Designing a nanobody against a xylosidase

A methionine on a short helix, followed closely by a proline-rich tail, marked the binding site on the target, a sequence from an Oscillospiraceae xylan 1,4-beta-xylosidase. All structures here were computed, and each effect came from comparing the predicted interfaces of two designs, with nothing measured.

Target: MAKKGPSRFIEVFSQKTPGVTKVLVDTVTGVNYLFHFESEGYGAASGLTPLLNPDGSVVVTPPEMFLPPQ

Starting nanobody: QVQLQESGGGLVAAGGSLRLSCAASGNFSIILTMGWYRQAPGKERELVASITITGSTNYADSVKGRFTISRDNAKNTVYLAMASLKPEDTAVYYCAAREFPKLKGLTPKFQPKDYWGQGTQVTVSS

Backbone model:
Amino acid sequence: MAKKGPSRFIEVFSQKTPGVTKVLVDTVTGVNYLFHFESEGYGAASGLTPLLNPDGSVVVTPPEMFLPPQ
Amino acid sequence: QVQLQESGGGLVAAGGSLRLSCAASGNFSIILTMGWYRQAPGKERELVASITITGSTNYADSVKGRFTISRDNAKNTVYLAMASLKPEDTAVYYCAAREFPKLKGLTPKFQPKDYWGQGTQVTVSS
Repeated sequence: MAKKGPSRFIEVFSQKTPGVTKVLVDTVTGVNYLFHFESEGYGAASGLTPLLNPDGSVVVTPPEMFLPPQ
Repeated sequence: QVQLQESGGGLVAAGGSLRLSCAASGNFSIILTMGWYRQAPGKERELVASITITGSTNYADSVKGRFTISRDNAKNTVYLAMASLKPEDTAVYYCAAREFPKLKGLTPKFQPKDYWGQGTQVTVSS
């Protein structure tokens, strides 16, 4: 295998207080995911969920964001 | 927020080659798409080539088969390898980048931020 392809999921947001919170974008579908991880005392917990708009719909990055600069 | 620095332009004989580079620096989150545009005197600026963060490329018909765009995501640098250069390729070449804006507030806003370099002259002599 001469070449690896680009990552399907890209990180577009990261915050380290409290814990680690990230937003990942699936570059195939545009769906945004919210990831959170905490480590406290003797344990760790993580979660992954689609990021939602206030109306409950899934946040989707428009394909226009990938067009060449204008 | 984003500064784009082009390099690699100059004077070259027809049939020759050049490699342009453009590095993005500054305070930014993610550069989704980078590209090269060119503008010859008296003409409108035109897209030469673009490449997305996932590696998808697009080329103007006039340069297909002669130019190759590539990108180093770790360095946020885009390259344009130009071969078989012709006098009609003479132009100022501009680097451009589209940033995924930093998320603010409670709701993401998808308003792209586009940045442009100052340009580098490419001159192809006959």

Residues were numbered sequentially along each chain, without an antibody numbering scheme. Each variant was built on and compared with the best design so far, called the working design. All substitutions were in the binder, mostly in its three binding loops, CDR1 to CDR3.

1. Leucine in place of Thr33 (CDR1) and isoleucine in place of Asp114 (CDR3) had a negative predicted effect. Thr33 had hydrogen-bonded to the backbone of target Phe66, while Asp114 had rested on target Pro69 and bonded to the backbone of target Gln70. The variant could not be placed reliably, perhaps because hydrocarbon side chains cannot make such bonds.

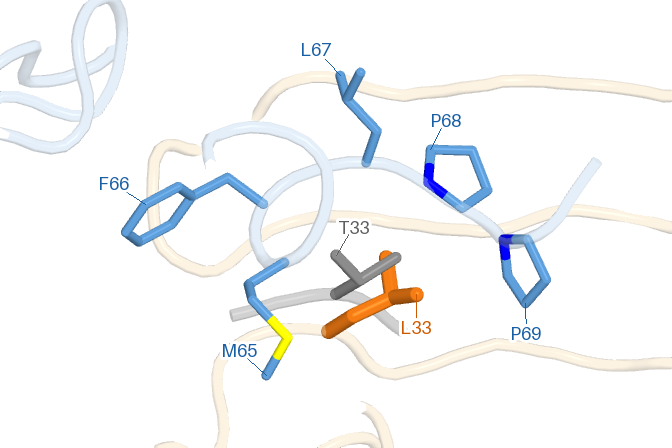
Leucine in place of Thr33 near target Phe66 and Pro68, with the old side chain gray, the new one orange and target residues blue. Each close-up shows one of several predicted models, with close polar atoms joined by dashes; a bond that most other predictions lack is treated as absent in the text.

2. With tyrosine in place of Arg98, leucine in place of Phe100 and methionine in place of Phe110, all in CDR3, the predicted effect was negative. Arg98 had bonded to the backbone of target Glu64. Phe100 had touched target Val12 and Thr61, and Phe110 had covered target Val59 through Pro62 and Met65. No dependable complex emerged to show which change mattered.

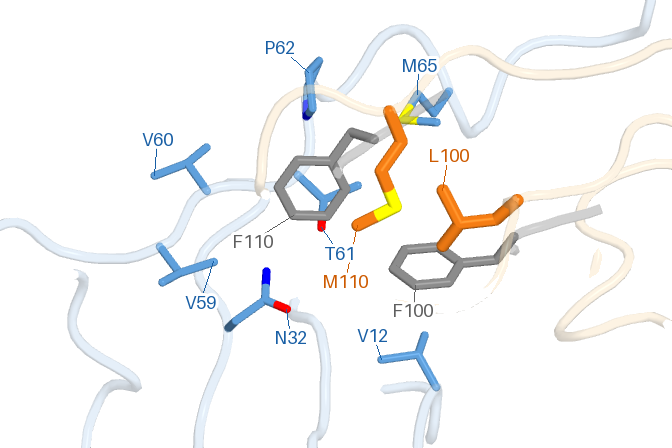
Methionine in place of Phe110 and leucine in place of Phe100, with target Val12, Thr61 and Met65.

3. Methionine in place of Ser50 (CDR2) was neutral in the prediction. Both side chains lay against target Pro68, so the extra length apparently found nothing useful. The working design kept its serine.

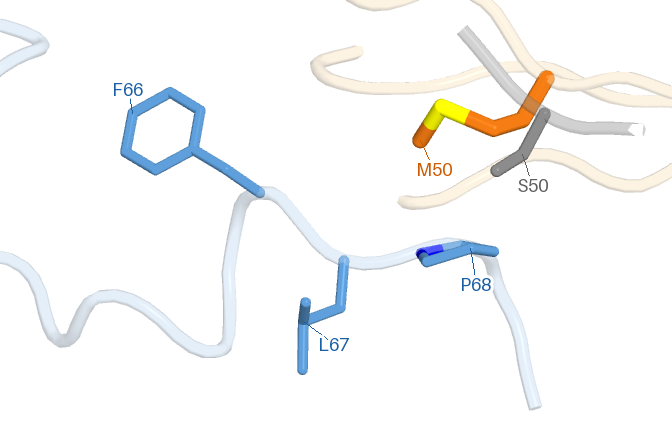
Methionine in place of Ser50 beside target Leu67 and Pro68.

4. Tyrosine in place of Phe110 made no appreciable predicted difference and was not kept. It added hydrogen bonds to target Asn32 and Thr61 but left target Val59 and Val60, so gains and losses may have cancelled.

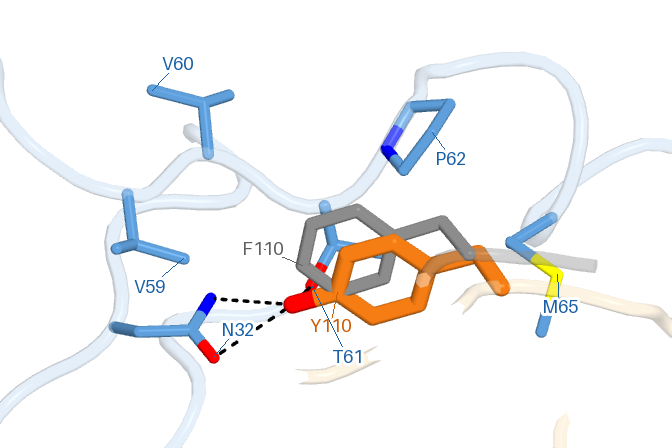
Tyrosine in place of Phe110 among target Asn32, Thr61, Pro62 and Met65.

5. For phenylalanine in place of Arg98 with valine in place of Phe110, the predicted effect was negative. The binder's position became uncertain. Phenylalanine could not supply arginine's hydrogen bond to the backbone of target Glu64, and valine offered less surface than the ring it replaced.

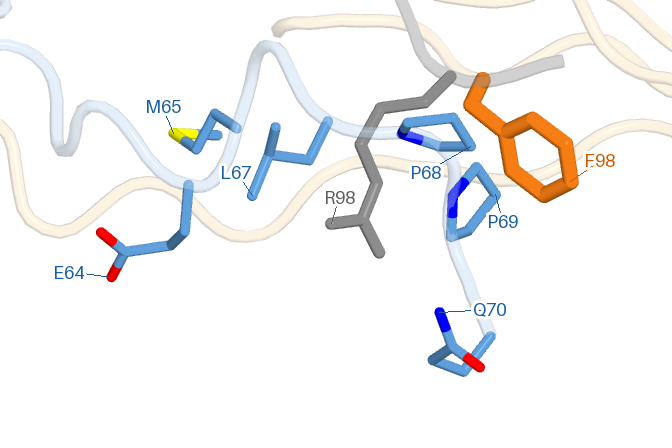
Phenylalanine in place of Arg98 near target Glu64, Met65 and Pro69.

6. Valine in place of Phe110, on its own, had a neutral predicted effect and was set aside. Of the ring's contacts, only target Met65 remained. The ring therefore seemed dispensable, which pointed to the loss of Arg98 as the likely problem in variant 5.

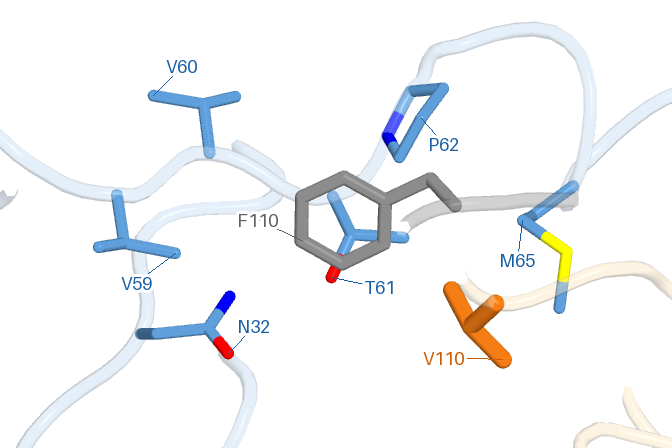
Valine in place of Phe110 near target Pro62 and Met65.

7. Lysine in place of Gly55 (CDR2), methionine in place of Phe100 and threonine in place of Asp114 gave a negative predicted effect. Gly55 had only brushed target Pro6, whereas the other two had held the target's strand and tail. Without a trustworthy structure, the cause stayed open.

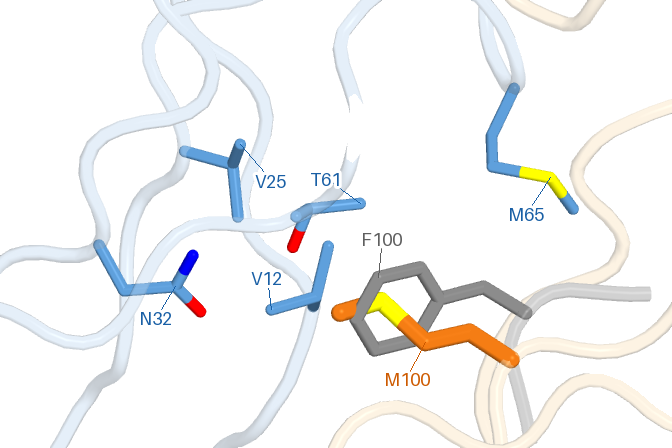
Methionine in place of Phe100 near target Val12 and Thr61.

8. The predicted effect of aspartate in place of Thr54 (CDR2) and tryptophan in place of Leu103 (CDR3) was positive. Position 54 moved from target Pro6 and Thr27 to Arg8, whose charge complements aspartate. Tryptophan kept leucine's contacts with target Phe13 and Val23, added Val12 and Leu51, and bonded backbone to backbone with Val12. Its broad ring plausibly covered this hydrophobic patch better, though neither substitution was tested alone. Both entered the working design.

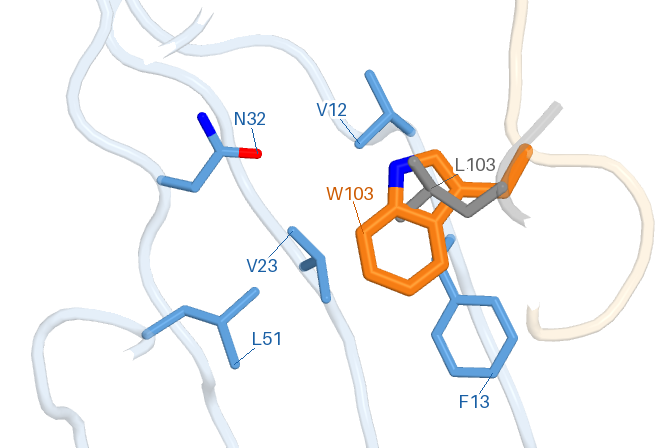
Tryptophan in place of Leu103 among target Val12, Phe13, Val23 and Leu51.

9. Tryptophan in place of Gly55, glutamine in place of Phe100 and serine in place of Leu106 (CDR3) had a negative predicted effect. Phe100 had by now settled among target Ile10, Val12, Val25, Thr61, Met65 and Phe66, and Leu106 had leaned on target Phe13. Polar replacements probably suited these greasy surroundings poorly, but no reliable arrangement was found.

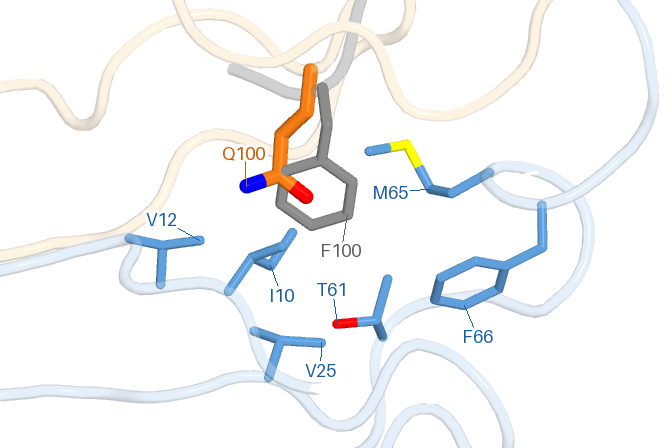
Glutamine in place of Phe100, laid onto the earlier design's pose, among target Ile10, Val12, Met65 and Phe66.

10. Valine in place of Leu32 (CDR1) with glutamate in place of Asp54 came out neutral in the prediction. The shorter valine gave up leucine's firm contact with target Thr27 and Phe66. The longer glutamate still met target Arg8, reached Val28 and hydrogen-bonded to Thr27. The two may have offset each other, and neither was kept.

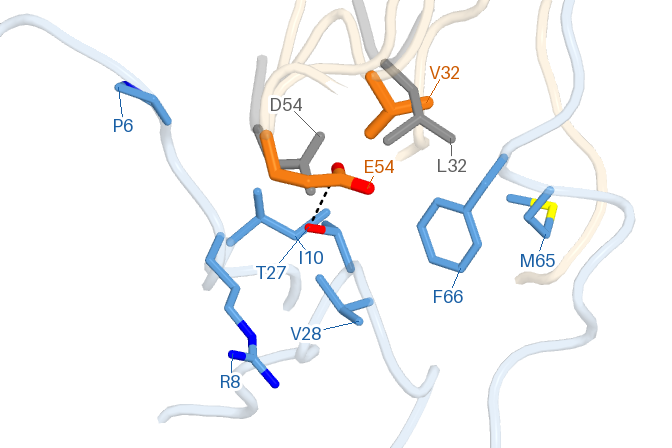
Glutamate in place of Asp54 and valine in place of Leu32, with target Arg8, Thr27 and Phe66.

11. Asparagine in place of Gly55 and asparagine in place of Asp114 produced a strongly negative predicted effect. The complex could not be modelled with any certainty. Removing the charge beside target Pro69 and Gln70 may have mattered, as may losing glycine's freedom to adopt unusual backbone angles.

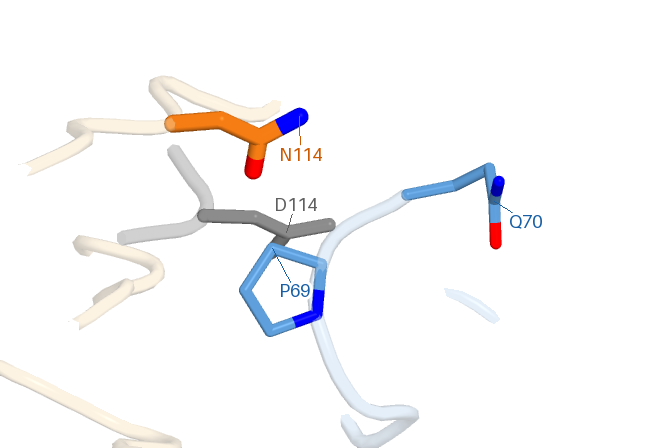
Asparagine in place of Asp114 beside target Pro69 and Gln70.

12. Isoleucine in place of Leu32 had a positive predicted effect and joined the working design. It touched target Thr27 and Phe66, just as leucine had. Binder Thr33 regained its bond to the backbone of target Phe66, while binder Arg98 lost one to target Leu67. These contacts did not clearly explain the gain.

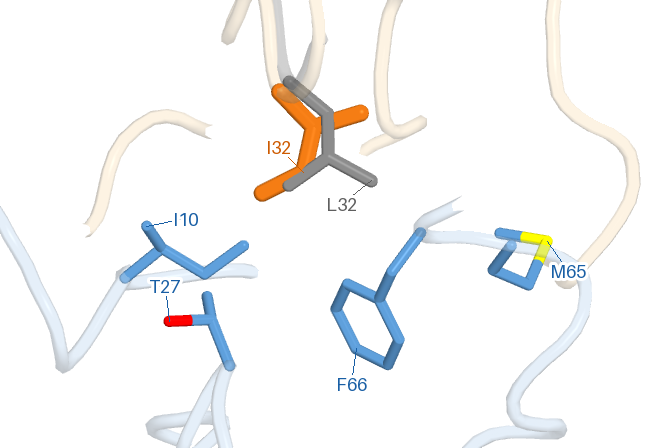
Isoleucine in place of Leu32 near target Thr27 and Phe66.

13. With threonine in place of Gly55 and tryptophan in place of Phe100, the predicted effect was strongly negative. No credible binding arrangement remained. Tryptophan may have been too large for the hydrophobic hollow around target Ile10 and Phe66. Gly55 had made no lasting contact, but it could have mattered to the shape of CDR2.

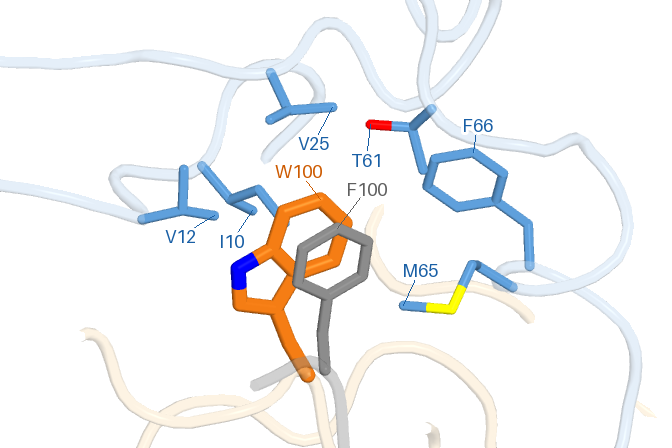
Tryptophan in place of Phe100, laid onto the earlier design's pose, among target Ile10, Val25 and Phe66.

14. Arginine in place of Ser56 (CDR2), threonine in place of Gly105 (CDR3) and histidine in place of Phe110 had a positive predicted effect. Serine had made no lasting contact, whereas arginine bonded to the backbone of target Thr27, and binder Asp54 also gained a bond to that residue. Threonine, like glycine, only grazed target Phe13. Histidine touched target Pro62 and Met65, where phenylalanine had retained only Pro62. The new hydrogen bonds offered a plausible but untested explanation, and all three substitutions were carried forward.

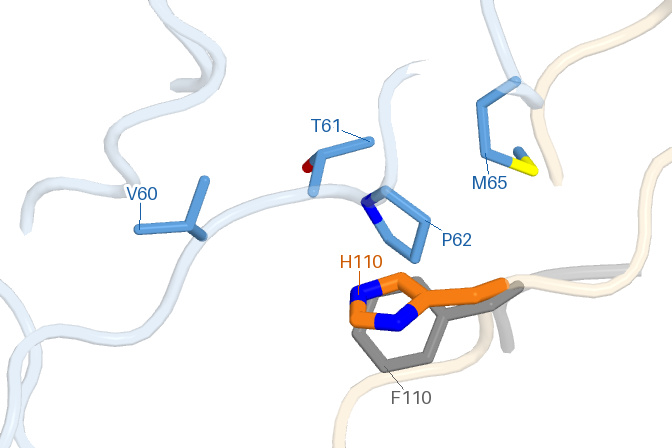
Histidine in place of Phe110 near target Pro62 and Met65.

15. Glycine in place of Ala96 and phenylalanine in place of Leu106, both in CDR3, had a negative predicted effect. Without its methyl group, position 96 nearly lost target Pro69. Phenylalanine, despite its size, only skimmed target Phe13, which leucine had met closely. Either loosened contact could have been responsible.

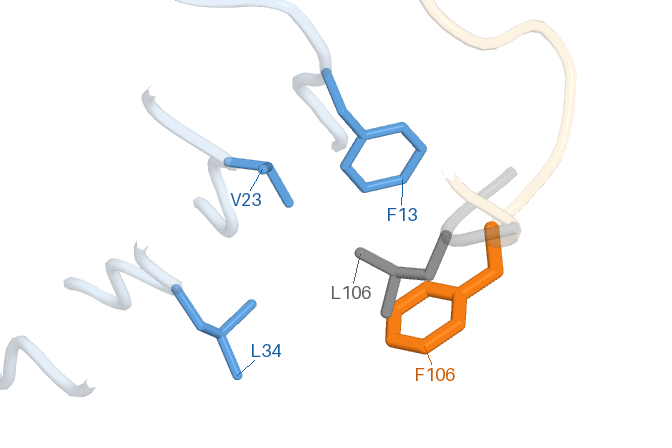
Phenylalanine in place of Leu106 near target Phe13 and Leu34.

16. For lysine in place of Pro101 and alanine in place of Pro112, both in CDR3, the predicted effect was positive. Both prolines had rested on target Met65, which lysine left and alanine scarcely reached. Binder Phe100 lost target Val12, but binder Lys102 gained a salt bridge with target Glu11. Removing the rigid prolines may have let the loop reach that charge. Both substitutions were kept.

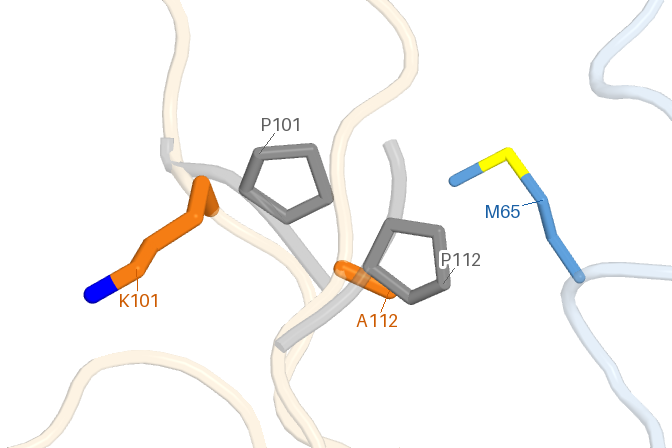
Alanine in place of Pro112 and lysine in place of Pro101, with target Met65.

This last working design was the best overall. It combined the substitutions of variants 8, 12, 14 and 16, and its interface was confidently modelled and predicted to be far better than the starting one.

Final nanobody: QVQLQESGGGLVAAGGSLRLSCAASGNFSIIITMGWYRQAPGKERELVASITIDGRTNYADSVKGRFTISRDNAKNTVYLAMASLKPEDTAVYYCAAREFKKWKTLTPKHQAKDYWGQGTQVTVSS

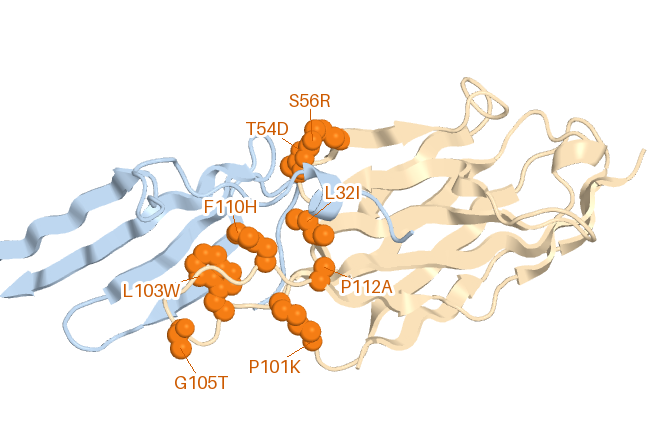
The final complex, with the target pale blue, the binder pale orange and side chains that differ from the start as orange spheres.

The predictions favored a binder that combined hydrophobic cover with hydrogen bonds to exposed target backbone. Binder Phe100 filled the hollow by target Ile10, Met65 and Phe66, with Ile32 alongside, while a large aromatic at 103 and leucine at 106 covered the patch around target Phe13. Binder Thr33, Tyr37 and Arg98 bonded to the target backbone between Glu64 and Pro69, and Ala96, Asp114 and Trp116 cradled that proline. At the edges, the favored designs set Asp54 and Arg56 against target Thr27 and a positive Lys102 against target Glu11.

Binder positions 50 and 110 tolerated other side chains. The predictions argued against an aromatic in place of Arg98, and every variant that replaced Gly55, Phe100 or Asp114 fared worse. Those three were never changed alone, so the case for preserving each remained an inference.